# Side-chain substitutions at an antibody Fv interface

The starting design is an antibody Fv modelled against a largely helical site on a cytoplasmic protein from Pseudomonadota.

Target: MTSHHLAVEAQAFRTSKERQREDAMQRAALQILCGIDLESVLAARKDEKAAAIRRLERLIERERLKGTGGHWSYDLNRHIALKQAFDRIRATMSPA

Starting design: VH: EVQLVESGGGLVQPGGSLRLSCAASGFISSSIIYHWVRQAPGKGLEWVASISPILDATYYADSVKGRFTISADTSKNTAYLQMNSLRAEDTAVYYCARNGALGYFEYWGQGTLVTVSS VL: DIQMTQSPSSLSASVGDRVTITCRASQSIGNKLAWYQQKPGKAPKLLIYSASTLQSGVPSRFSGSRSGTDFTLTISSLQPEDFATYYCQQYKLFPYTFGQGTKVEIK

Structure prediction before any mutation:
């Protein structure tokens, strides 16, 4: 029983560390790409979140067009990071 | 640990159809991209299709556009390749792969053989 | 589309030799280049990503480098288990493309 509980806790700890790493990567990407601290935006007023959403929409569309056109500056990981940030901010604007 | 298991390969006549599945297990990021890569007997690797669930976007090699459809069921961590109008040149081992953080193929399945022959 | 031209198509070498495989992209791909090892009957295995970053668990005798659109995989001291076919792959733009492969045979 005690040994089984330790094994379950160890797996949960490893899974939690992987999520933390992905969260850190999302935050870094948003900061680099649009100069916004994701943590600050997630805690911001509705109008500031709406402004961030509109900015992200423009950046996402720009990246999509680069990808469609085969533009040299297209970056699939940047495209994904922008979309992840957009989804995360929008989720905080929806009632639970 | 991440694992990928392909299934659905087999023998089919030209003009026929097959549906391949790729079941993923282990840690699955929301940024996952599923890829299908094939290898004809004695030949090199050829990318076939990719799907990004988060972008709701699919990508195809010119050789399969209009005949193959890639899809994903994120609730089952499974990707699919629907192959229609199969031709002899589609004969290959089909590998499922998933990207790491950047788009290179960090994880590969064991492959499933598709043989298109009359 | 981005073509990847890989050379040589095959080579033979002795255990302990330094082996070099090259890959040239038909246009700039930055560092979005990966190297894979494939043994007969097995799936490919990632060795190097981002042109020069060694994947976890891959022996340090493997290394990658880039000069412009020219990319190199080096095995500093060939081992018997390195008998395989090696592929480069660009992941800058769809369609992703592979080099034709280099078969390494051990004398």
């Amino acid at each position: 029983m005690t040994s089984h509980h330790l094994a379950v806790e160890a797996q949960a700890f490893r899974t939690s560390k992987e999520r933390q790493r992905e969260d850190a990567m999302q935050r870094a990407a948003l900061q680099i790409l649009c100069g916004i601290d994701l943590e600050s935006v997630l805690a911001a007023r509705k109008d500031e979140k709406a402004a961030a959403i509109r900015r992200l929409e423009r950046l996402i569309e720009r990246e999509r067009l680069k990808g469609t056109g085969g533009h040299w500056s297209y970056d699939l990981n940047r495209h994904i990071a922008l979309k992840q940030a957009f989804d995360r901010i929008r989720a905080t604007m929806s009632p639970a | 640990e991440v694992q990928l298991v392909e299934s659905g390969g087999g023998l089919v006549q030209p003009g026929g159809s097959l549906r391949l599945s790729c079941a993923a297990s282990g840690f699955i990021s929301s940024s996952i991209i599923y890829h299908w890569v094939r290898q004809a007997p004695g030949k090199g690797l050829e990318w076939v299709a990719s799907i990004s669930p988060i972008l709701d976007a699919t990508y195809y090699a010119d050789s399969v556009k209009g005949r193959f459809t890639i899809s994903a069921d994120t609730s089952k961590n499974t990707a699919y390749l629907q192959m229609n109008s199969l031709r002899a040149e589609d004969t290959a081992v089909y590998y499922c792969a998933r990207n790491g953080a950047l788009g290179y193929f960090e994880y590969w399945g064991q492959g499933t053989l598709v043989t298109v022959s009359s | 589309d981005i073509q990847m031209t890989q050379s040589p198509s095959s080579l033979s070498a002795s255990v302990g030799d330094r082996v070099t495989i090259t890959c040239r992209a038909s246009q700039s791909i930055g560092n979005k280049l990966a190297w894979y090892q494939q043994k007969p009957g097995k799936a490919p295995k990632l060795l190097i990503y981002s042109a020069s970053t060694l994947q976890s668990g891959v022996p340090s005798r493997f290394s990658g480098s880039r000069s412009g659109t020219d990319f190199t995989l080096t095995i500093s001291s060939l081992q018997p288990e390195d008998f395989a076919t090696y592929y480069c792959q660009q992941y800058k733009l769809f369609p992703y493309t592979f080099g034709q492969g280099t078969k390494v045979e051990i004398k």

Binder residues are labelled heavy or light and numbered sequentially along each chain; all others are the target's. Heavy CDR-H1 reaches Glu18, Glu22 and Gln84, while heavy Ile33, Ile54 and Leu55 cover the helix from Leu76 to Gln84. Light Lys32 forms a salt bridge with Asp75, and light Lys92 hydrogen-bonds to the backbone of Trp72 and Tyr74.

All structures and effects on binding are computational predictions, not measurements. Each design is compared with its parent, the best design up to that point.

## 1. Heavy 101, 102 and 103

Heavy Ala101→Phe, Leu102→Tyr and Gly103→Thr, all in CDR-H3, are predicted to boost binding. Where alanine and glycine only grazed the target, heavy Phe101 lies against Arg21, Glu22 and Met25, and heavy Thr103 against Leu76. The added packing may outweigh the backbone hydrogen bond to Asn77 lost at heavy 102. This design becomes the parent.

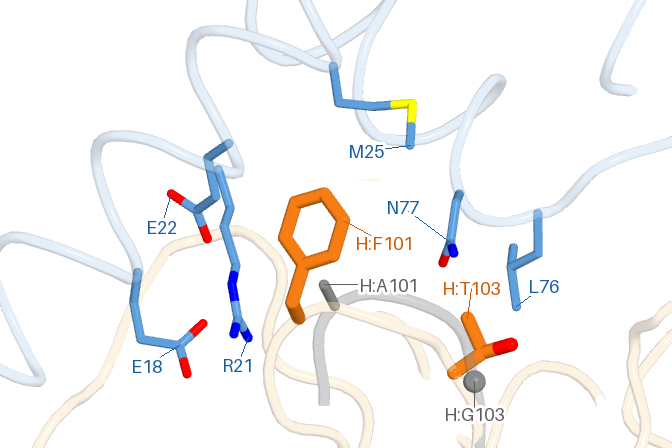
Heavy Ala101→Phe and Gly103→Thr overlaid near Met25 and Leu76, with old side chains gray, new ones orange and target residues blue. These views use one predicted model apiece and draw its polar contacts as dashes; the text goes by what most predictions agree on, which may be fewer bonds.

## 2. Heavy 27 and 29

Adding heavy Phe27→Tyr and Ser29→Tyr in CDR-H1 is also predicted to boost binding. Heavy Tyr27 retains the packing on Thr15, Glu18 and Arg19 and adds a hydrogen bond to Glu22. Heavy Tyr29 gives up serine's bond to Glu22 but rests against it and bonds to Arg21, while heavy Ser30 gains bonds to Glu22. Tyrosine's ring and hydroxyl plausibly suit these long, charged side chains. Both substitutions are carried forward.

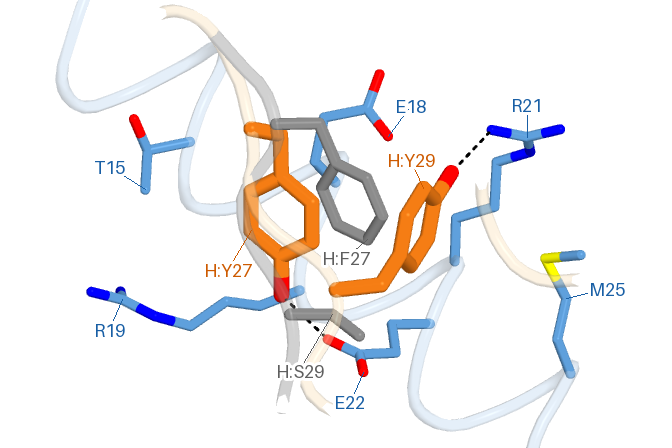
Heavy Phe27→Tyr and Ser29→Tyr overlaid beside Glu18, Arg19, Arg21 and Glu22.

## 3. Heavy 27, 55 and 101

Heavy Tyr27→Asp, Leu55→Ile and Phe101→Ala are predicted to diminish binding sharply. The pose shifts, heavy Asp27 has no stable contact, and heavy Ala101 surrenders the ring's packing on Met25, Gln26 and Ala29. Heavy Ile55 keeps leucine's partners, making the lost rings the likelier cause.

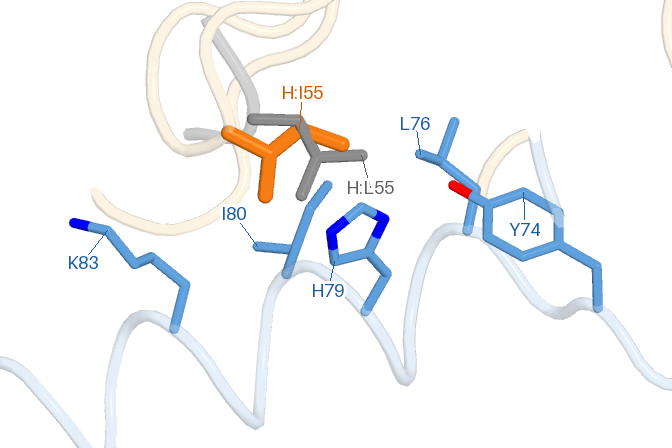
Heavy Leu55→Ile beside His79, Ile80 and Lys83.

## 4. Heavy 29 and 31

A large predicted drop in binding follows heavy Tyr29→Lys and Ser31→Met. Heavy Lys29 loses the bond to Arg21 and scarcely reaches Glu22, despite its complementary charge. Heavy Met31 meets Ile80 as serine did, while the bonds from heavy Tyr27 to Glu22 and heavy Ser30 to Gln84 disappear.

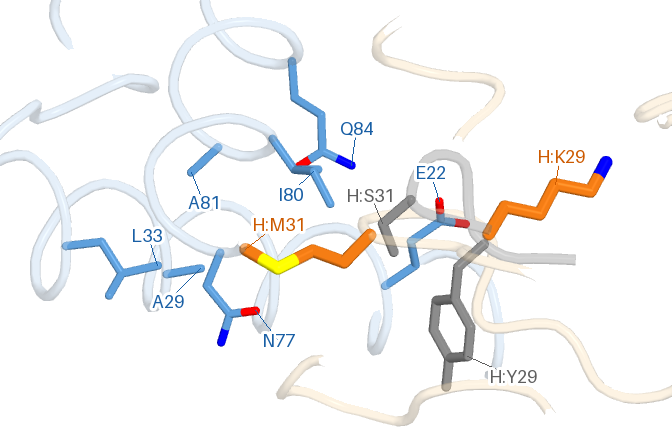
Heavy Ser31→Met and Tyr29→Lys with Glu22, Ile80 and Gln84.

## 5. Heavy 27 and 103

Heavy Tyr27→Asn with Thr103→Leu is predicted to diminish binding greatly. Heavy Asn27 disengages from the target. Heavy Leu103 still contacts Leu76 and Asn77, but the hydrogen bonds threonine made to Asn77 in the parent are gone, as is the salt bridge from light Lys32.

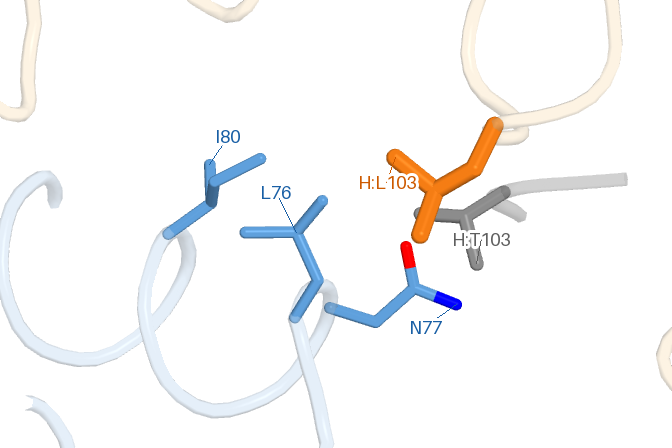
Heavy Thr103→Leu beside Leu76 and Asn77.

## 6. Heavy 29 and 30

With heavy Tyr29→Lys and Ser30→Tyr, predicted binding falls steeply. Heavy Lys29 merely brushes Arg19. Heavy Tyr30 leans on Glu22 without serine's bonds to Glu22, Gln26 and Gln84, suggesting that this polar junction suits a small side chain.

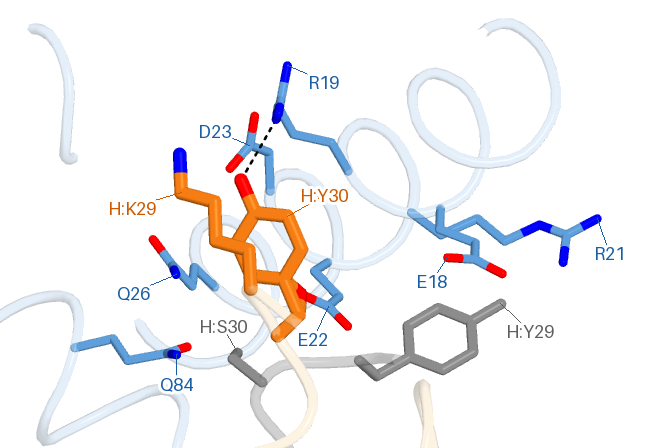
Heavy Ser30→Tyr and Tyr29→Lys with Arg19, Glu22, Gln26 and Gln84.

## 7. Heavy 55 and 103

Heavy Leu55→Ser and Thr103→Trp are predicted to diminish binding severely. The complex cannot be placed reliably, so its contacts are unknown. Serine may lose leucine's hold on His79, Ile80 and Lys83, and tryptophan may crowd Leu76 and Asn77.

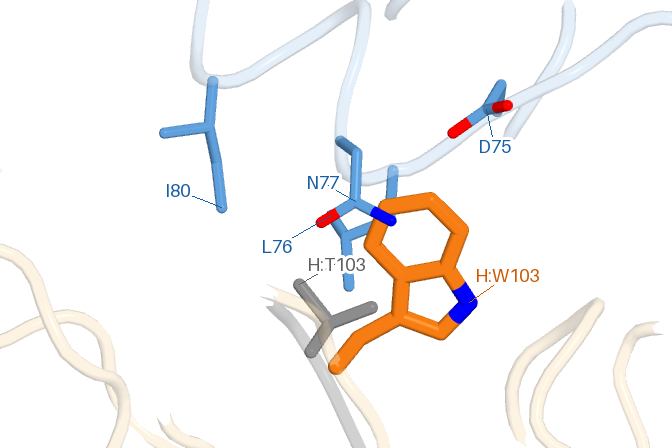
Heavy Thr103→Trp, laid onto the parent's pose, near Leu76 and Asn77.

## 8. Heavy 27, 101 and 102

Combining heavy Tyr27→Leu, Phe101→Met and Tyr102→His greatly diminishes predicted binding. Heavy Leu27 finds no lasting contact, so hydrophobicity alone seems insufficient there. Heavy Met101 moves from Met25, Gln26 and Ala29 toward Glu18, Arg21 and Glu22. Heavy His102 gains a bond to Asn77, but heavy Thr103 loses its own.

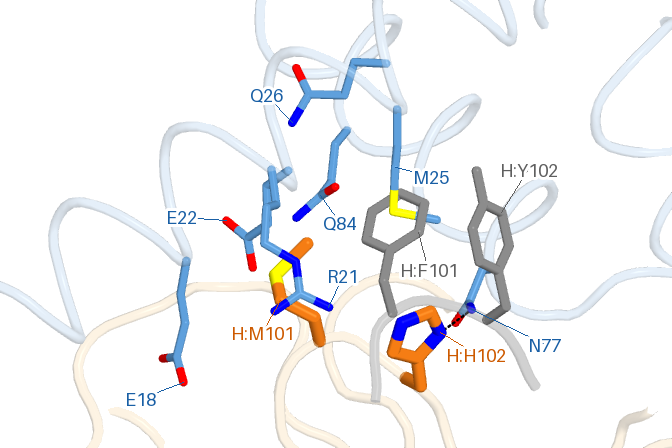
Heavy Phe101→Met and Tyr102→His with Glu22, Met25 and Asn77.

## 9. Heavy 27 and 55

Heavy Tyr27→Gly and Leu55→Tyr are predicted to diminish binding markedly. Glycine removes the contacts at heavy 27, while heavy Tyr55 extends its packing to Leu76. The pose shifts, bringing light Lys32 and Tyr91 against Asn77 but breaking heavy Ser30's bonds to Glu22 and Gln84.

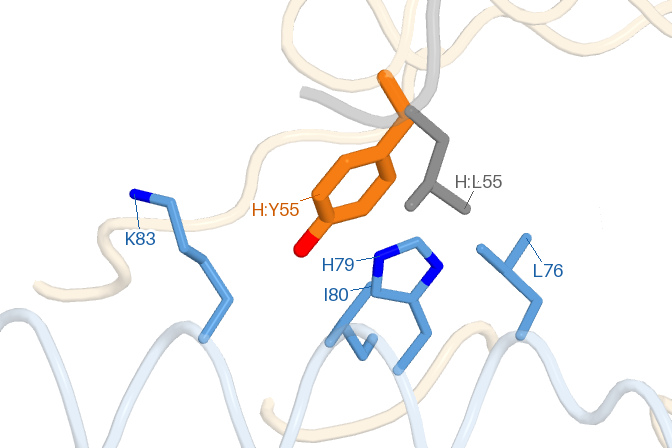
Heavy Leu55→Tyr overlaid beside Leu76, His79, Ile80 and Lys83.

## 10. Heavy 28 and 102

Predicted binding is much diminished by heavy Ile28→Leu and Tyr102→Asp. Neither residue at heavy 28 engages the target. At heavy 102, a lightly contacting tyrosine gives way to a carboxylate that meets Asn77 but sits near Asp75, where repulsion is likely.

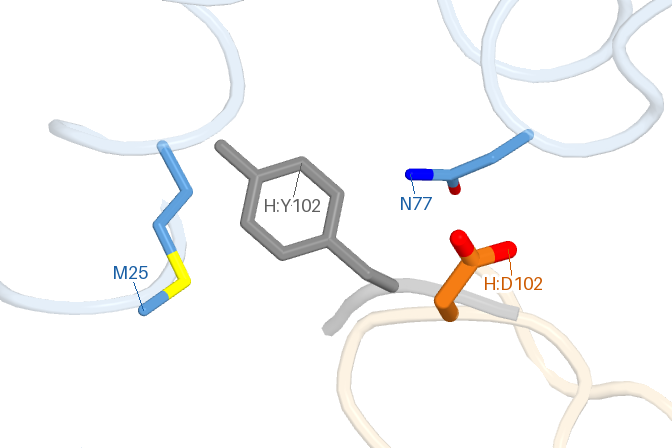
Heavy Tyr102→Asp with Met25 and Asn77.

## 11. Heavy 27 and 30

Heavy Tyr27→Lys and Ser30→His are predicted to diminish binding substantially. Heavy Lys27 holds neither Glu18 nor Glu22, so opposite charge apparently cannot replace the ring. Heavy His30 keeps the backbone bond to Glu22 but loses serine's side-chain bonds.

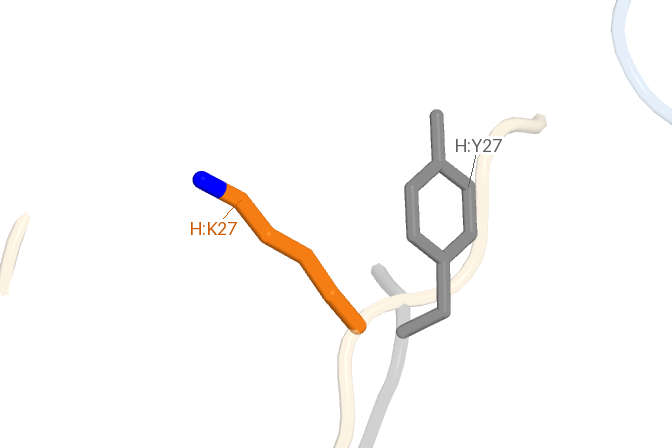
Heavy Tyr27→Lys overlaid, with no target residue close enough to draw.

## 12. Heavy 29 and 54

For heavy Tyr29→Met and Ile54→Val, the prediction is diminished binding. Heavy Met29 still lies against Glu22 but cannot supply tyrosine's bond to Arg21. The shorter heavy Val54 retains Lys83 and Gln84 yet no longer reaches Ile80.

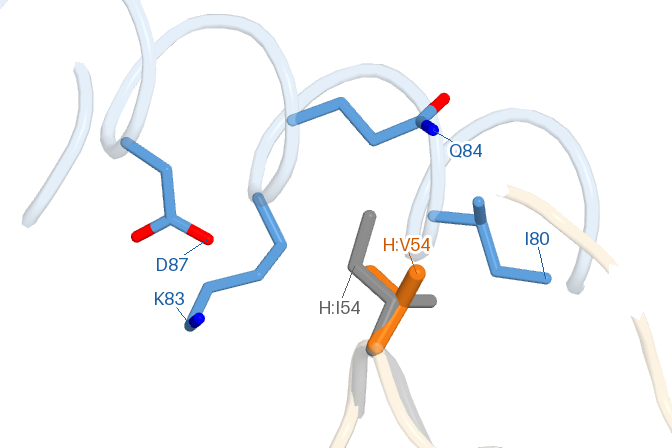
Heavy Ile54→Val beside Ile80, Lys83 and Gln84.

## 13. Heavy 101 and 102

Heavy Phe101→Trp with Tyr102→Val is predicted to diminish binding strongly. The larger ring keeps Met25 and Ala29 but loses Gln26, and heavy Val102 only skims Asn77. Heavy Thr103's bonds to Asn77 vanish, perhaps because the loop is displaced.

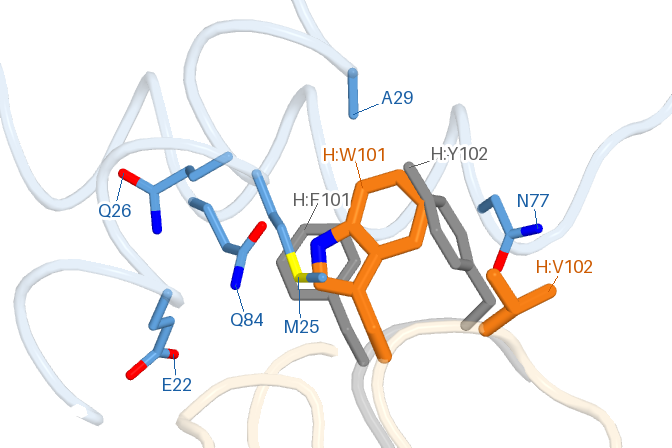
Heavy Phe101→Trp and Tyr102→Val with Met25, Gln26, Ala29 and Asn77.

## 14. Heavy 29 and light 96

Heavy Tyr29→Arg and light Tyr96→Leu bring a large predicted loss of binding. Heavy Arg29 forms a salt bridge with Glu22 but puts positive charge beside Arg21, which may offset it. Light Leu96 loses tyrosine's marginal contact with Leu76, and heavy Ile33 also leaves that residue.

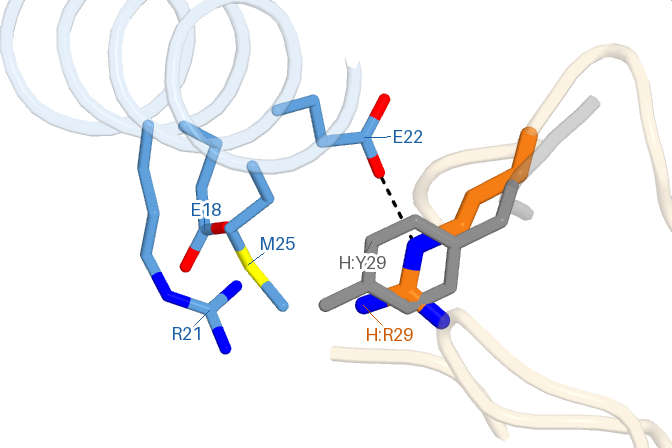
Heavy Tyr29→Arg beside Arg21 and Glu22.

## 15. Heavy 101 and light 92

Together, heavy Phe101→Trp and light Lys92→Ile are predicted to diminish binding. Heavy Trp101 trades Gln26 and Ala29 for Arg21 and Glu22, and heavy Thr103 again loses its bonds to Asn77. Light Ile92 has no amine to bond to the backbone of Trp72 and Tyr74.

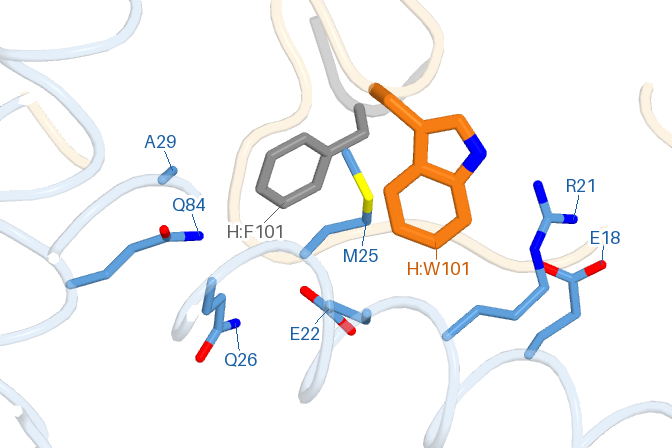
Heavy Phe101→Trp with Arg21, Glu22 and Met25.

## 16. Heavy 105 and light 96

Heavy Phe105→Leu and light Tyr96→Trp are predicted to boost binding. Heavy 105 makes no stable target contact before or after, and light Trp96, like tyrosine, only grazes Leu76. The contacts do not explain the gain. Both substitutions are kept.

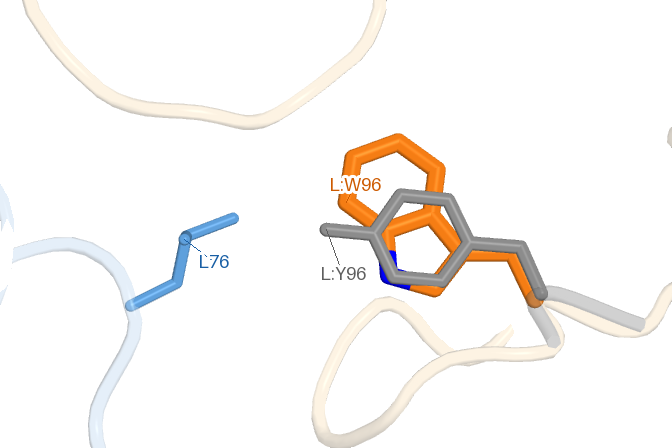
Light Tyr96→Trp near Leu76.

## The resulting design

Design 16, which also carries the substitutions of designs 1 and 2, is the best overall. Its interface is confidently modelled, and its predicted binding far exceeds that of the start.

Final design: VH: EVQLVESGGGLVQPGGSLRLSCAASGYIYSSIIYHWVRQAPGKGLEWVASISPILDATYYADSVKGRFTISADTSKNTAYLQMNSLRAEDTAVYYCARNGFYTYLEYWGQGTLVTVSS VL: DIQMTQSPSSLSASVGDRVTITCRASQSIGNKLAWYQQKPGKAPKLLIYSASTLQSGVPSRFSGSRSGTDFTLTISSLQPEDFATYYCQQYKLFPWTFGQGTKVEIK

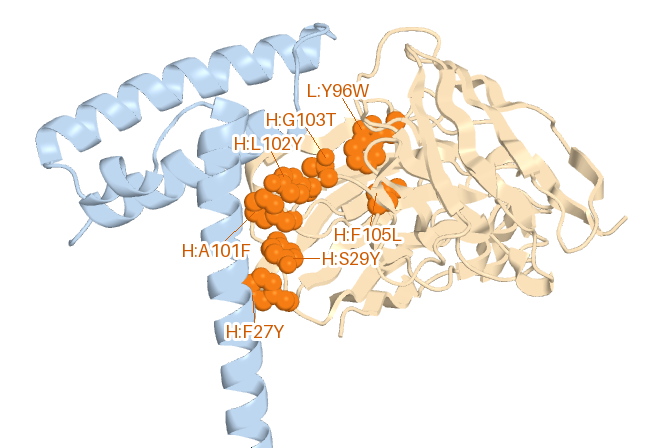
The final complex, with the target pale blue, the binder pale orange and side chains differing from the start as orange spheres.

## What the target wants

Because substitutions were made in groups, individual preferences are inferred. Along Glu18 to Ala29, the predictions favor aromatic side chains: tyrosine at heavy 27 and 29, bonding in the final model to Glu22 and Glu18 respectively, and phenylalanine at heavy 101 against Met25. Heavy 30 suits a small serine linking Glu22, Gln26 and Gln84.

Along Leu76 to Gln84, they favor aliphatic packing from heavy Ile33, Ile54 and Leu55, with heavy Tyr102 against Asn77 and heavy Thr103 hydrogen-bonded to it. Light Lys32 and Lys92 supply amines to Asp75 and the nearby backbone, while light Leu93 and Phe94 cover Tyr74 and Leu76. Heavy Leu105 and light Trp96 are favored as a pair.

The predictions disfavor non-aromatic residues at heavy 27, positive charge at heavy 29, negative charge at heavy 102, bulk at heavy 30 or 103, and tryptophan at heavy 101.